# Side-chain edits in a nanobody against the VlmS carrier domain

The target is a carrier domain of the nonribosomal peptide synthetase VlmS from Lecanicillium sp. The site is a largely helical surface on which hydrophobic side chains lie among polar and charged ones.

Target sequence: APRTTMEKKLRDLFAATLQLTPDNFGINDSFFRLGGDSVAAMKMTAAARALDLPLSVVDIFRFPILADLAEATELKC

Starting nanobody (VHH): EVQLVESGGRLVRTGGSLRLSCAASGSLSSLKDVGWFRQAPGKEREVVALINVGSGTTWHADFVKGRFTISRDNAKNTVYLQMNSLKPEDTAVYYCAAIDRRTDRSYWGQGTQVTVSS

Modelled complex:
């Protein structure tokens, strides 16, 4: 279960981008393991930009696990 | 474990061309996605181009539109970045990175320096 506000935001972004139910994956799941790919990563960063979150494709490649990605994104805020 | 080695970076004049290579130590079929990224002095690393190994689908950043092309050669286990019409603002260390299809681990190369003189 998400522990922080950023983890909750990323869970919702993963779910929307990958067309998943938020309750069907956890914070230790990888974007790519959940079916993400390069196109999905680009879509997710565009959606994140609309929410004023500094999520980048570089971060997704560096930190594909949701919890790690949330930590990396929060440090940029 | 896959190792990625970039090569081909060098000094070129504005308007010139370069092709960067990213050689994988194993089969490209073991990778899900491969990308080219760059980091200019004083800036954050940014995505340049992406390729899905399975489908061959590519994506290129707007700032390189029409000038850079990502491609691959599965027989050589190599991903390329063809860079044309180079500008001084393209000066950066260029990195390739990939996602392991099985483990979802990311692999990053050590980088290759591209310098474009005016």
């Amino acid at each position: 279960a998400p522990r922080t506000t950023m983890e909750k935001k990323l869970r919702d972004l993963f779910a929307a981008t990958l067309q998943l139910t938020p309750d069907n994956f956890g914070i230790n799941d990888s974007f790519f393991r959940l079916g993400g790919d390069s196109v999905a990563a680009m879509k997710m960063t565009a959606a994140a930009r609309a929410l004023d979150l500094p999520l980048s494709v570089v971060d997704i490649f560096r930190f594909p696990i949701l919890a790690d990605l949330a930590e990396a994104t929060e440090l940029k805020c | 474990e896959v190792q990625l080695v970039e090569s081909g970076g060098r000094l070129v004049r504005t308007g010139g061309s370069l092709r960067l290579s990213c050689a994988a130590s194993g089969s490209l079929s073991s990778l899900k996605d491969v990308g080219w990224f760059r980091q200019a002095p004083g800036k954050e690393r940014e995505v340049v181009a992406l390729i899905n190994v399975g489908s061959g689908t590519t994506w290129h950043a707007d700032f390189v539109k029409g000038r850079f092309t990502i491609s691959r050669d599965n027989a050589k286990n190599t991903v390329y970045l063809q860079m044309n019409s180079l500008k001084p603002e393209d000066t950066a260390v260029y990195y390739c990175a990939a996602i392991d299809r099985r483990t979802d681990r990311s692999y990053w190369g050590q980088g290759t320096q591209v310098t474009v003189s005016s």

Numbering is sequential along each chain and follows no antibody scheme. The target's helices present Phe32, Arg33, Ser38, Val39, Met42, Val57, Val58, Phe61 and Arg62, and its loops add Ser30, Gly35, Gly36, Asp37 and Pro64.

All structures and outcomes come from computing and comparing predicted complexes, and none is measured. Each mutant is made from, and compared with, the best design so far, called the incumbent.

## 1. Binder positions 33 and 102

With aspartate 33 to histidine in CDR1 and arginine 102 to leucine in CDR3, the binder is expected to bind about as tightly. His33 gives up the aspartate's hydrogen bonds to target Ser38 but reaches target Phe32 and Phe61. Position 102, previously without a stable contact, gains a backbone hydrogen bond to target Arg33. Gains and losses may cancel, and the starting design remains the incumbent.

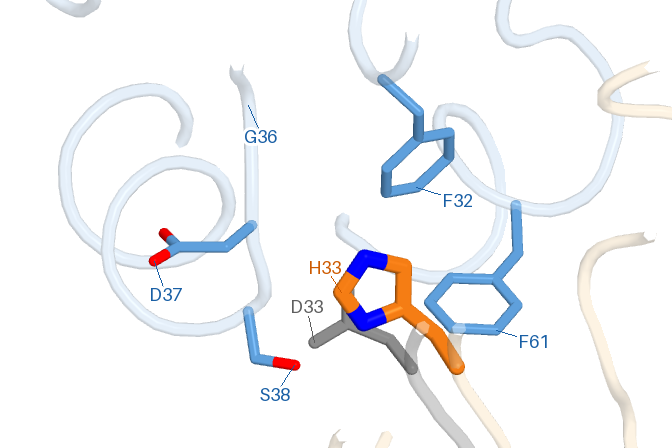
Aspartate 33 to histidine, with the old side chain gray, the new one orange, and target Phe32, Asp37, Ser38 and Phe61 blue. Dashes in these pictures mark polar contacts in a single prediction; the text goes by what most predictions agree on, which may be fewer bonds.

## 2. Binder position 32

Changing lysine 32 to arginine in CDR1 seems to do nothing for predicted binding. Both residues rest against target Phe32, but arginine lacks the lysine's hydrogen bond to its backbone. A new bond from binder Asp104 to target Ser30 may compensate.

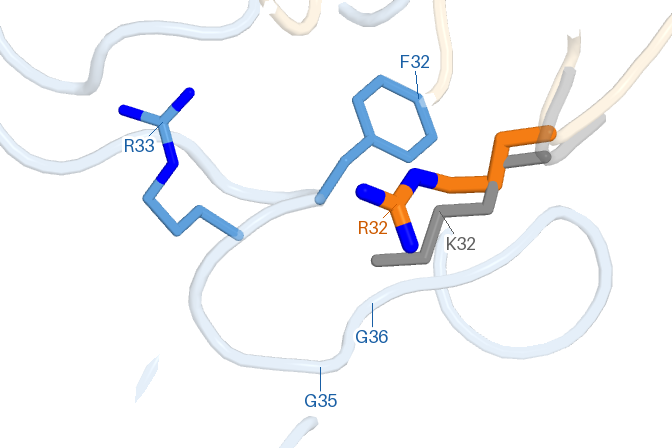
Lysine 32 to arginine, beside target Phe32, Arg33, Gly35 and Gly36.

## 3. Binder positions 32 and 33

For lysine 32 to phenylalanine with aspartate 33 to glutamine, the computed outcome is flat. The original residues' hydrogen bonds to target Phe32 and Ser38 disappear. Instead, the new ring lies against target Phe32 and Arg33, and the glutamine against target Phe32 and Phe61, apparently an even trade of polar bonds for packing.

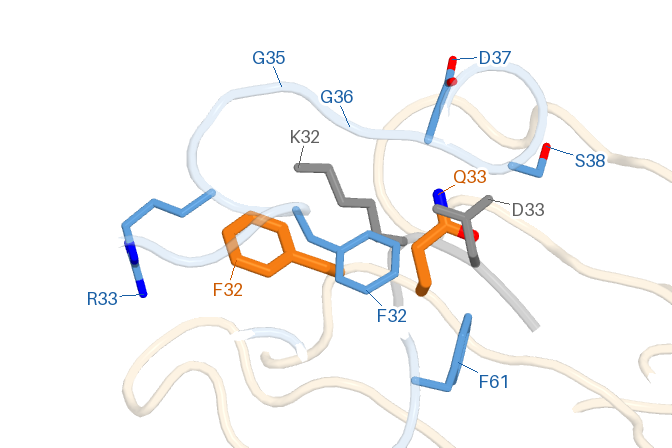
Lysine 32 to phenylalanine and aspartate 33 to glutamine, near target Phe32, Arg33, Ser38 and Phe61.

## 4. Binder position 33

In the model, aspartate 33 to glutamate renders the binder no more or less sticky. The longer acid keeps the hydrogen bond to the backbone of target Ser38 but loses the one to its side chain. Added contact with target Phe32 and Phe61 brings no net benefit.

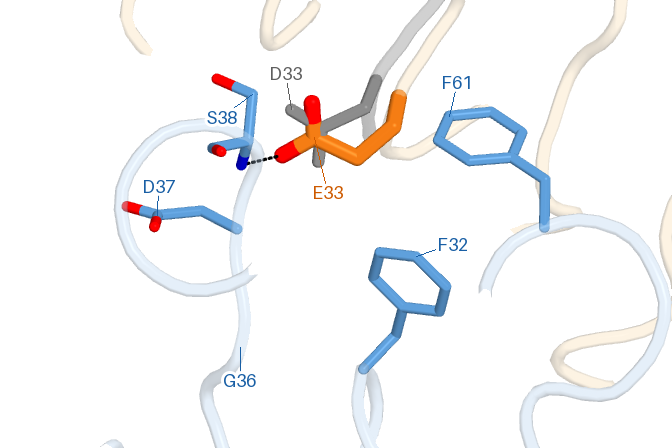
Aspartate 33 to glutamate, with target Phe32, Asp37, Ser38 and Phe61.

## 5. Binder position 33

The aspartate 33 to lysine mutant is predicted to be a far weaker binder than the incumbent. It cannot be placed reliably on the target, so its contacts are unknown. Lysine is long, positive and, unlike the earlier residues here, unable to accept a side-chain hydrogen bond, which may suit the surroundings of target Ser38 poorly.

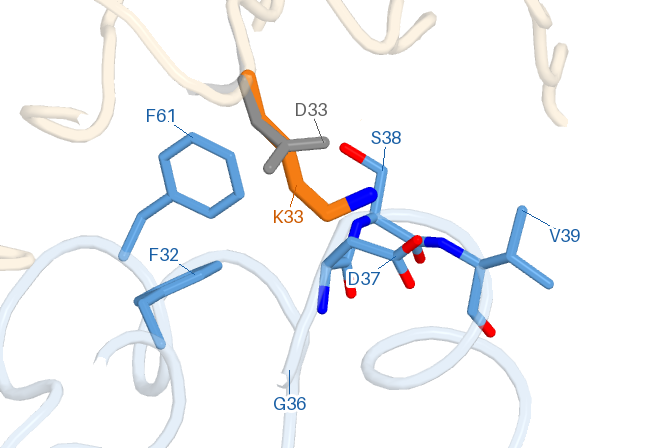
Aspartate 33 to lysine, overlaid on the incumbent's pose near target Asp37, Ser38 and Val39.

## 6. Binder position 57

What threonine 57 to leucine does is leave predicted binding as it was. This CDR2 threonine only grazes target Val39, and leucine finds no lasting contact, so its extra hydrophobic surface apparently goes unused.

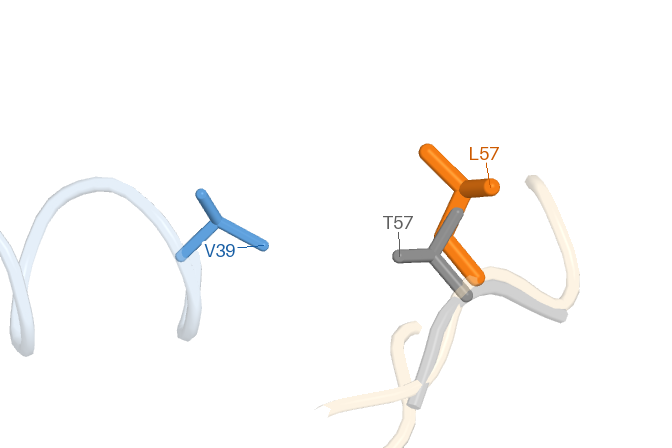
Threonine 57 to leucine, with target Val39.

## 7. Binder positions 50 and 106

With leucine 50 to asparagine in CDR2 and serine 106 to isoleucine in CDR3, the binder is expected to bind less tightly. In the incumbent, Leu50 sits against target Ser38, Met42 and Phe61, while Ser106 hydrogen-bonds to the backbone of target Phe61. The mutant's pose is uncertain. A polar amide on a largely hydrophobic patch or the loss of the serine hydroxyl could each be responsible.

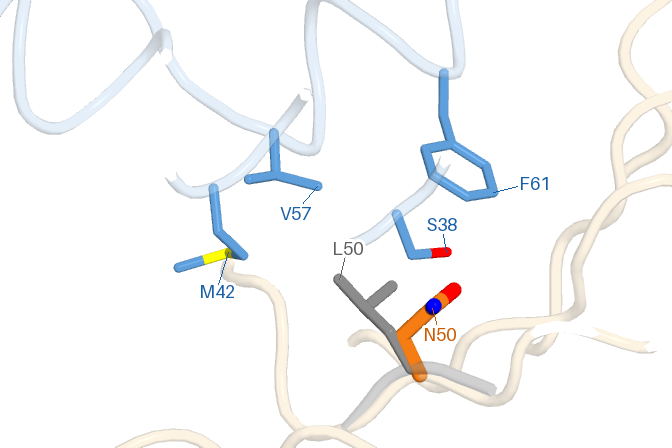
Leucine 50 to asparagine, overlaid on the incumbent's pose with target Ser38, Met42, Val57 and Phe61.

## 8. Binder positions 104 and 106

Changing aspartate 104 to phenylalanine and serine 106 to phenylalanine seems to hurt predicted binding greatly. The original CDR3 residues meet polar groups, Asp104 at target Ser30 and Arg33, and Ser106 at the backbone of target Phe61. No dependable pose emerges for the mutant. Bulky nonpolar rings may fit poorly here, though neither edit can be blamed separately.

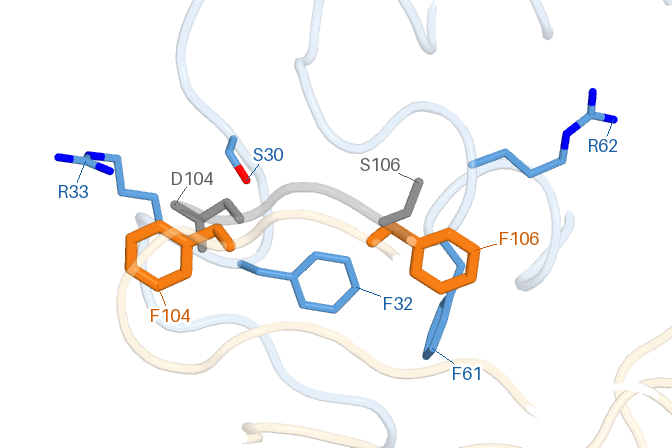
Aspartate 104 and serine 106, each to phenylalanine, near target Ser30, Arg33, Phe61 and Arg62.

## 9. Binder position 57

For threonine 57 to serine, the computed effect on binding is neutral. Removing the methyl group ends the marginal contact with target Val39. Together with the leucine result, this suggests that the position contributes little.

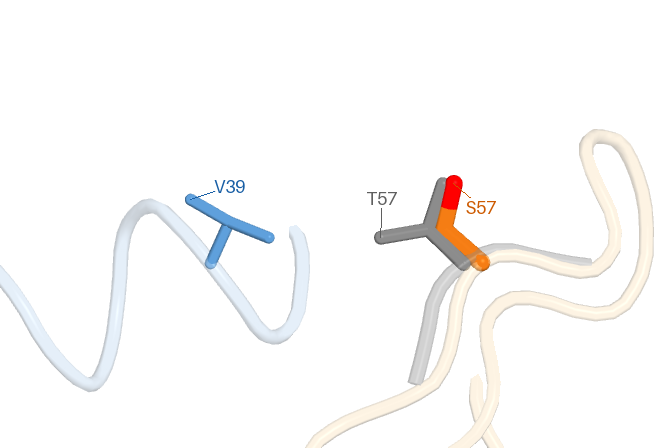
Threonine 57 to serine, with target Val39.

## 10. Binder position 97

In the model, alanine 97 to isoleucine, at the base of CDR3, renders the binder less sticky. Alanine only brushes target Phe61, whereas isoleucine packs against it, as binder Asp33 now does too. The added contacts do not explain the decline, although crowding is possible.

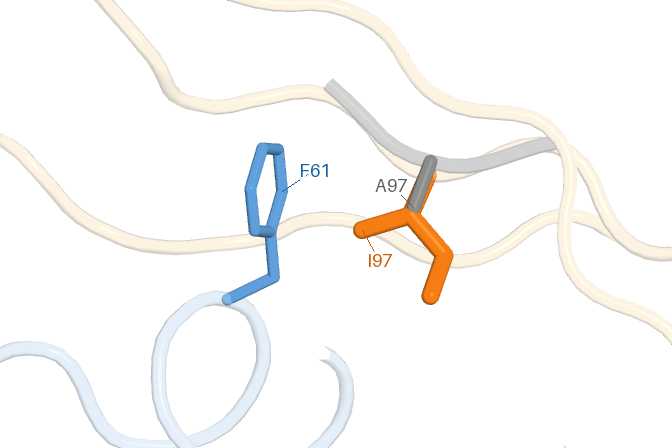
Alanine 97 to isoleucine, beside target Phe61.

## 11. Binder position 103

The threonine 103 to glycine mutant is predicted to be a stronger binder than the incumbent. This CDR3 threonine has no persistent target contact, but glycine makes a backbone hydrogen bond to target Ser30, which binder Asp104 ceases to pack against. Glycine's conformational freedom plausibly lets the loop settle more favorably. This mutant becomes the incumbent.

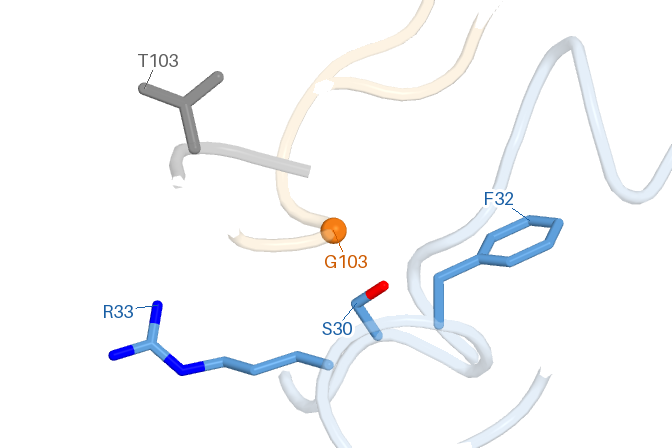
Threonine 103 to glycine, with the old binder overlaid on the new pose near target Ser30, Phe32 and Arg33.

## 12. Binder position 102

Arginine 102 to leucine leaves predicted binding essentially as it was. In the new incumbent, Arg102 lies near the like-charged target Arg33. Leucine removes that pairing and makes only glancing contact, suggesting that any repulsion costs little. The edit is not kept.

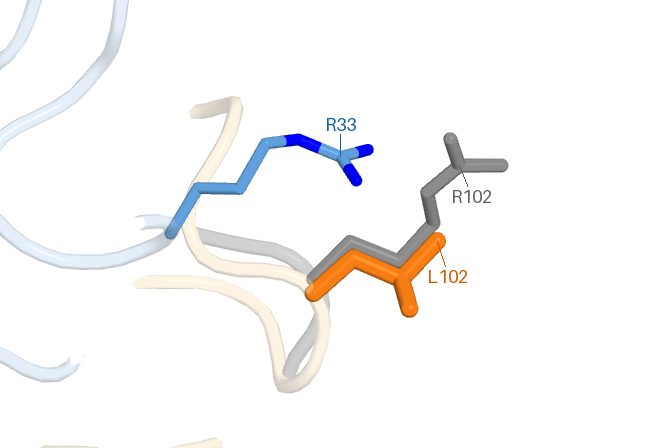
Arginine 102 to leucine, beside target Arg33.

## 13. Binder position 103

With glycine 103 to glutamate, the binder is expected to bind less tightly. Glutamate keeps the backbone bond to target Ser30 and adds packing against target Phe32 and Arg33, but binder Trp108, in the framework, loses target Phe61. The bond alone thus seems insufficient to explain glycine's advantage, and small size or flexibility probably matters.

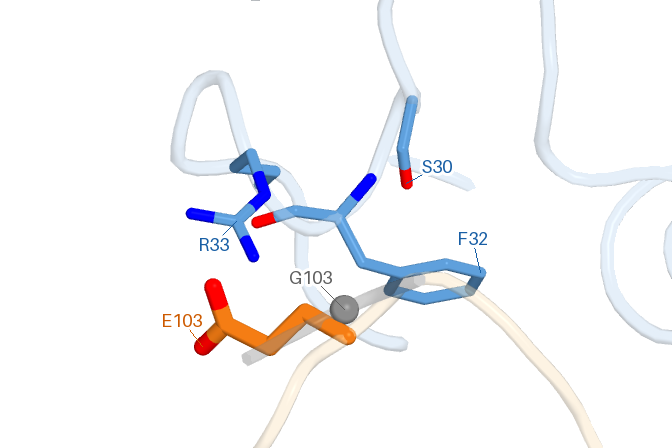
Glycine 103 to glutamate, with target Ser30, Phe32 and Arg33.

## 14. Binder position 50

Changing leucine 50 to tyrosine seems to hurt predicted binding severely. Tyrosine still meets target Ser38 and Met42 and adds a hydrogen bond to the Ser38 backbone. However, it loses target Phe61, and binder Phe37 parts from target Val57. The polar bond appears to be poor compensation for disturbed hydrophobic packing.

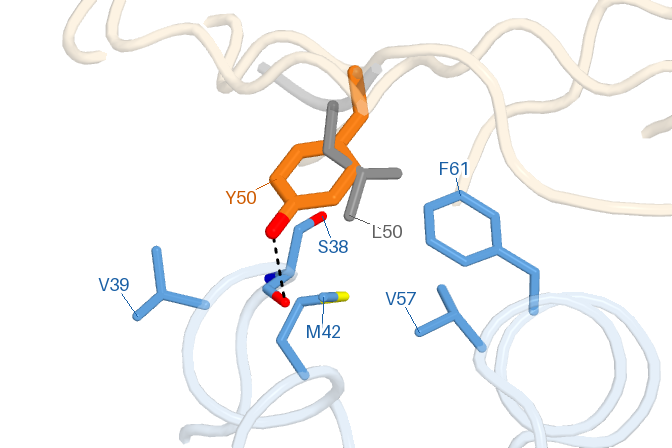
Leucine 50 to tyrosine, among target Ser38, Met42, Val57 and Phe61.

## 15. Binder position 106

For serine 106 to arginine, the computed outcome is strongly negative for binding. Arginine preserves the bond to the backbone of target Phe61 and reaches target Pro64. Meanwhile, binder Trp108 loses target Phe61 and Arg62, and binder Gly103 loses its bond to target Ser30. The larger side chain seemingly displaces its neighbors, consistent with the earlier paired edits that enlarge this position.

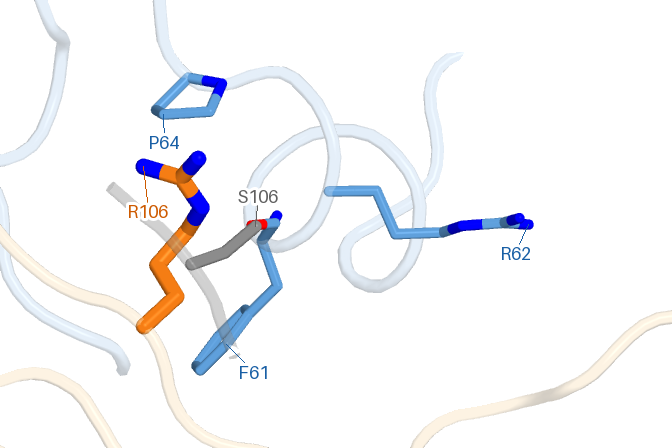
Serine 106 to arginine, with target Phe61, Arg62 and Pro64.

## 16. Binder position 59

In the model, tryptophan 59 to isoleucine in CDR2 renders the binder stickier. Tryptophan packs only against target Met42, while isoleucine also meets target Ser38 and Val39. A compact, branched side chain may follow this helical surface better than a broad, rigid ring. The edit joins Gly103 in the incumbent.

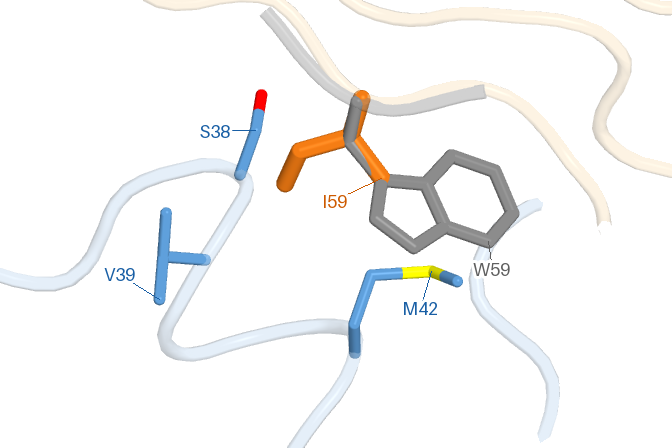
Tryptophan 59 to isoleucine, with target Ser38, Val39 and Met42.

## 17. Binder positions 30 and 33

What serine 30 to arginine and aspartate 33 to serine do together, in CDR1, is boost predicted binding. Binder position 30 has no stable target contact before or after. Ser33 keeps a hydrogen bond to target Ser38, though not to its backbone, and no longer presses against target Asp37, which now bonds to binder Asn52. Binder Val47 gains target Met42 and binder Leu50 gains target Val57, while binder Ile59 loses target Val39.

Removing an acid beside target Asp37 may permit a closer fit, but neither edit is tested alone. Both are carried into the incumbent.

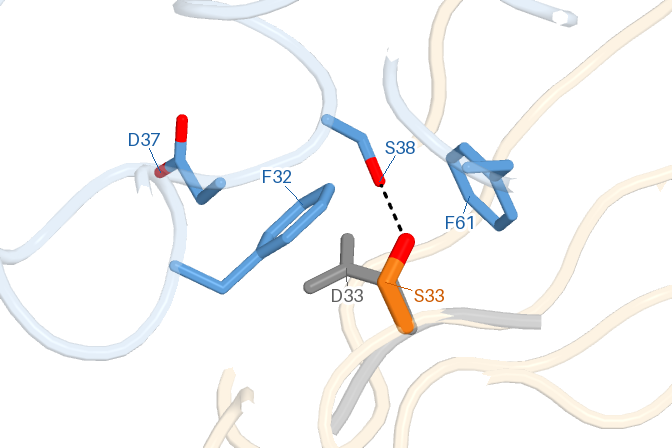
Aspartate 33 to serine, with target Phe32, Asp37, Ser38 and Phe61.

## 18. Binder positions 59 and 103

With isoleucine 59 to phenylalanine and glycine 103 to leucine, the binder is expected to bind far less tightly. Phe59 loses target Ser38 and, like the earlier tryptophan, meets only target Met42. Leu103 lacks the backbone bond to target Ser30 and scarcely reaches target Arg33. Both edits restore bulk where smaller residues are favored, but their shares of the loss are unresolved.

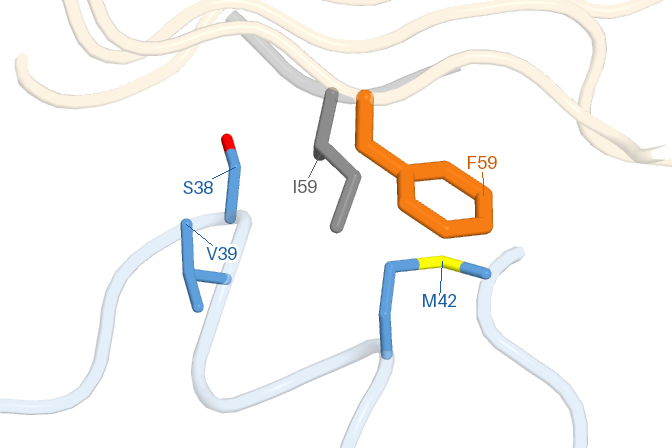
Isoleucine 59 to phenylalanine, with target Ser38, Val39 and Met42.

## 19. Binder positions 51 and 102

Changing isoleucine 51 to tyrosine in CDR2 and arginine 102 to glutamine in CDR3 seems to hurt predicted binding. Either residue at position 51 only skims target Ser38, while Gln102 turns a faint contact with target Arg33 into a hydrogen bond. Binder Ile59 regains target Val39, and binder Val47 loses target Met42. These contacts do not clearly explain the result, and neither edit is kept.

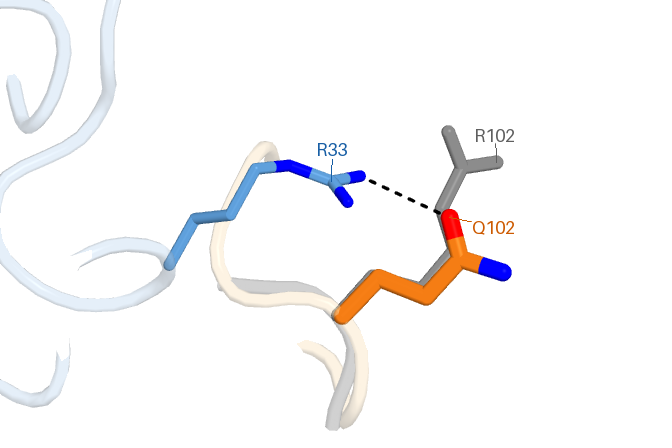
Arginine 102 to glutamine, beside target Arg33.

## The resulting design and the target's preferences

The best design is mutant 17, which carries serine 30 to arginine, aspartate 33 to serine, tryptophan 59 to isoleucine and threonine 103 to glycine. It is predicted to bind far better than the starting nanobody, and its interface is modelled with confidence.

Final sequence: EVQLVESGGRLVRTGGSLRLSCAASGSLSRLKSVGWFRQAPGKEREVVALINVGSGTTIHADFVKGRFTISRDNAKNTVYLQMNSLKPEDTAVYYCAAIDRRGDRSYWGQGTQVTVSS

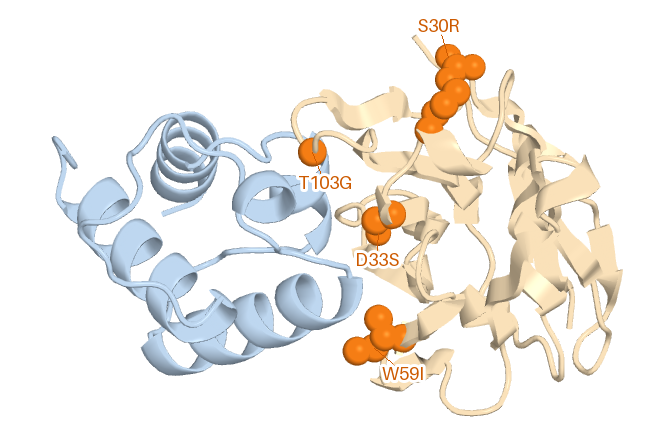
The final complex, with the target pale blue, the binder pale orange and side chains that differ from the start as orange spheres.

The predictions favor a hydrophobic binder face over target Phe32, Met42, Val57, Val58 and Phe61. Binder Phe37, Arg45, Val47, Ile99 and Trp108 supply packing there, although no mutant tests them. Medium-sized aliphatic residues, Leu50 and Ile59, complete the face.

Around it, the predictions favor small residues that make hydrogen bonds: binder Ser33 (tested only alongside Arg30) to target Ser38, binder Gly103 through its backbone to target Ser30, and binder Ser106 to the backbone of target Phe61. Binder Lys32 and Asn52 add further hydrogen bonds, and binder Asp104 forms a salt bridge with target Arg33.

Binder position 57 tolerates both substitutions tried, and position 102 accepts leucine. The predictions argue against lysine at 33, tyrosine at 50, aromatic rings at 59, isoleucine at 97 and added bulk at 103 or 106, even where the larger residue makes new contacts of its own.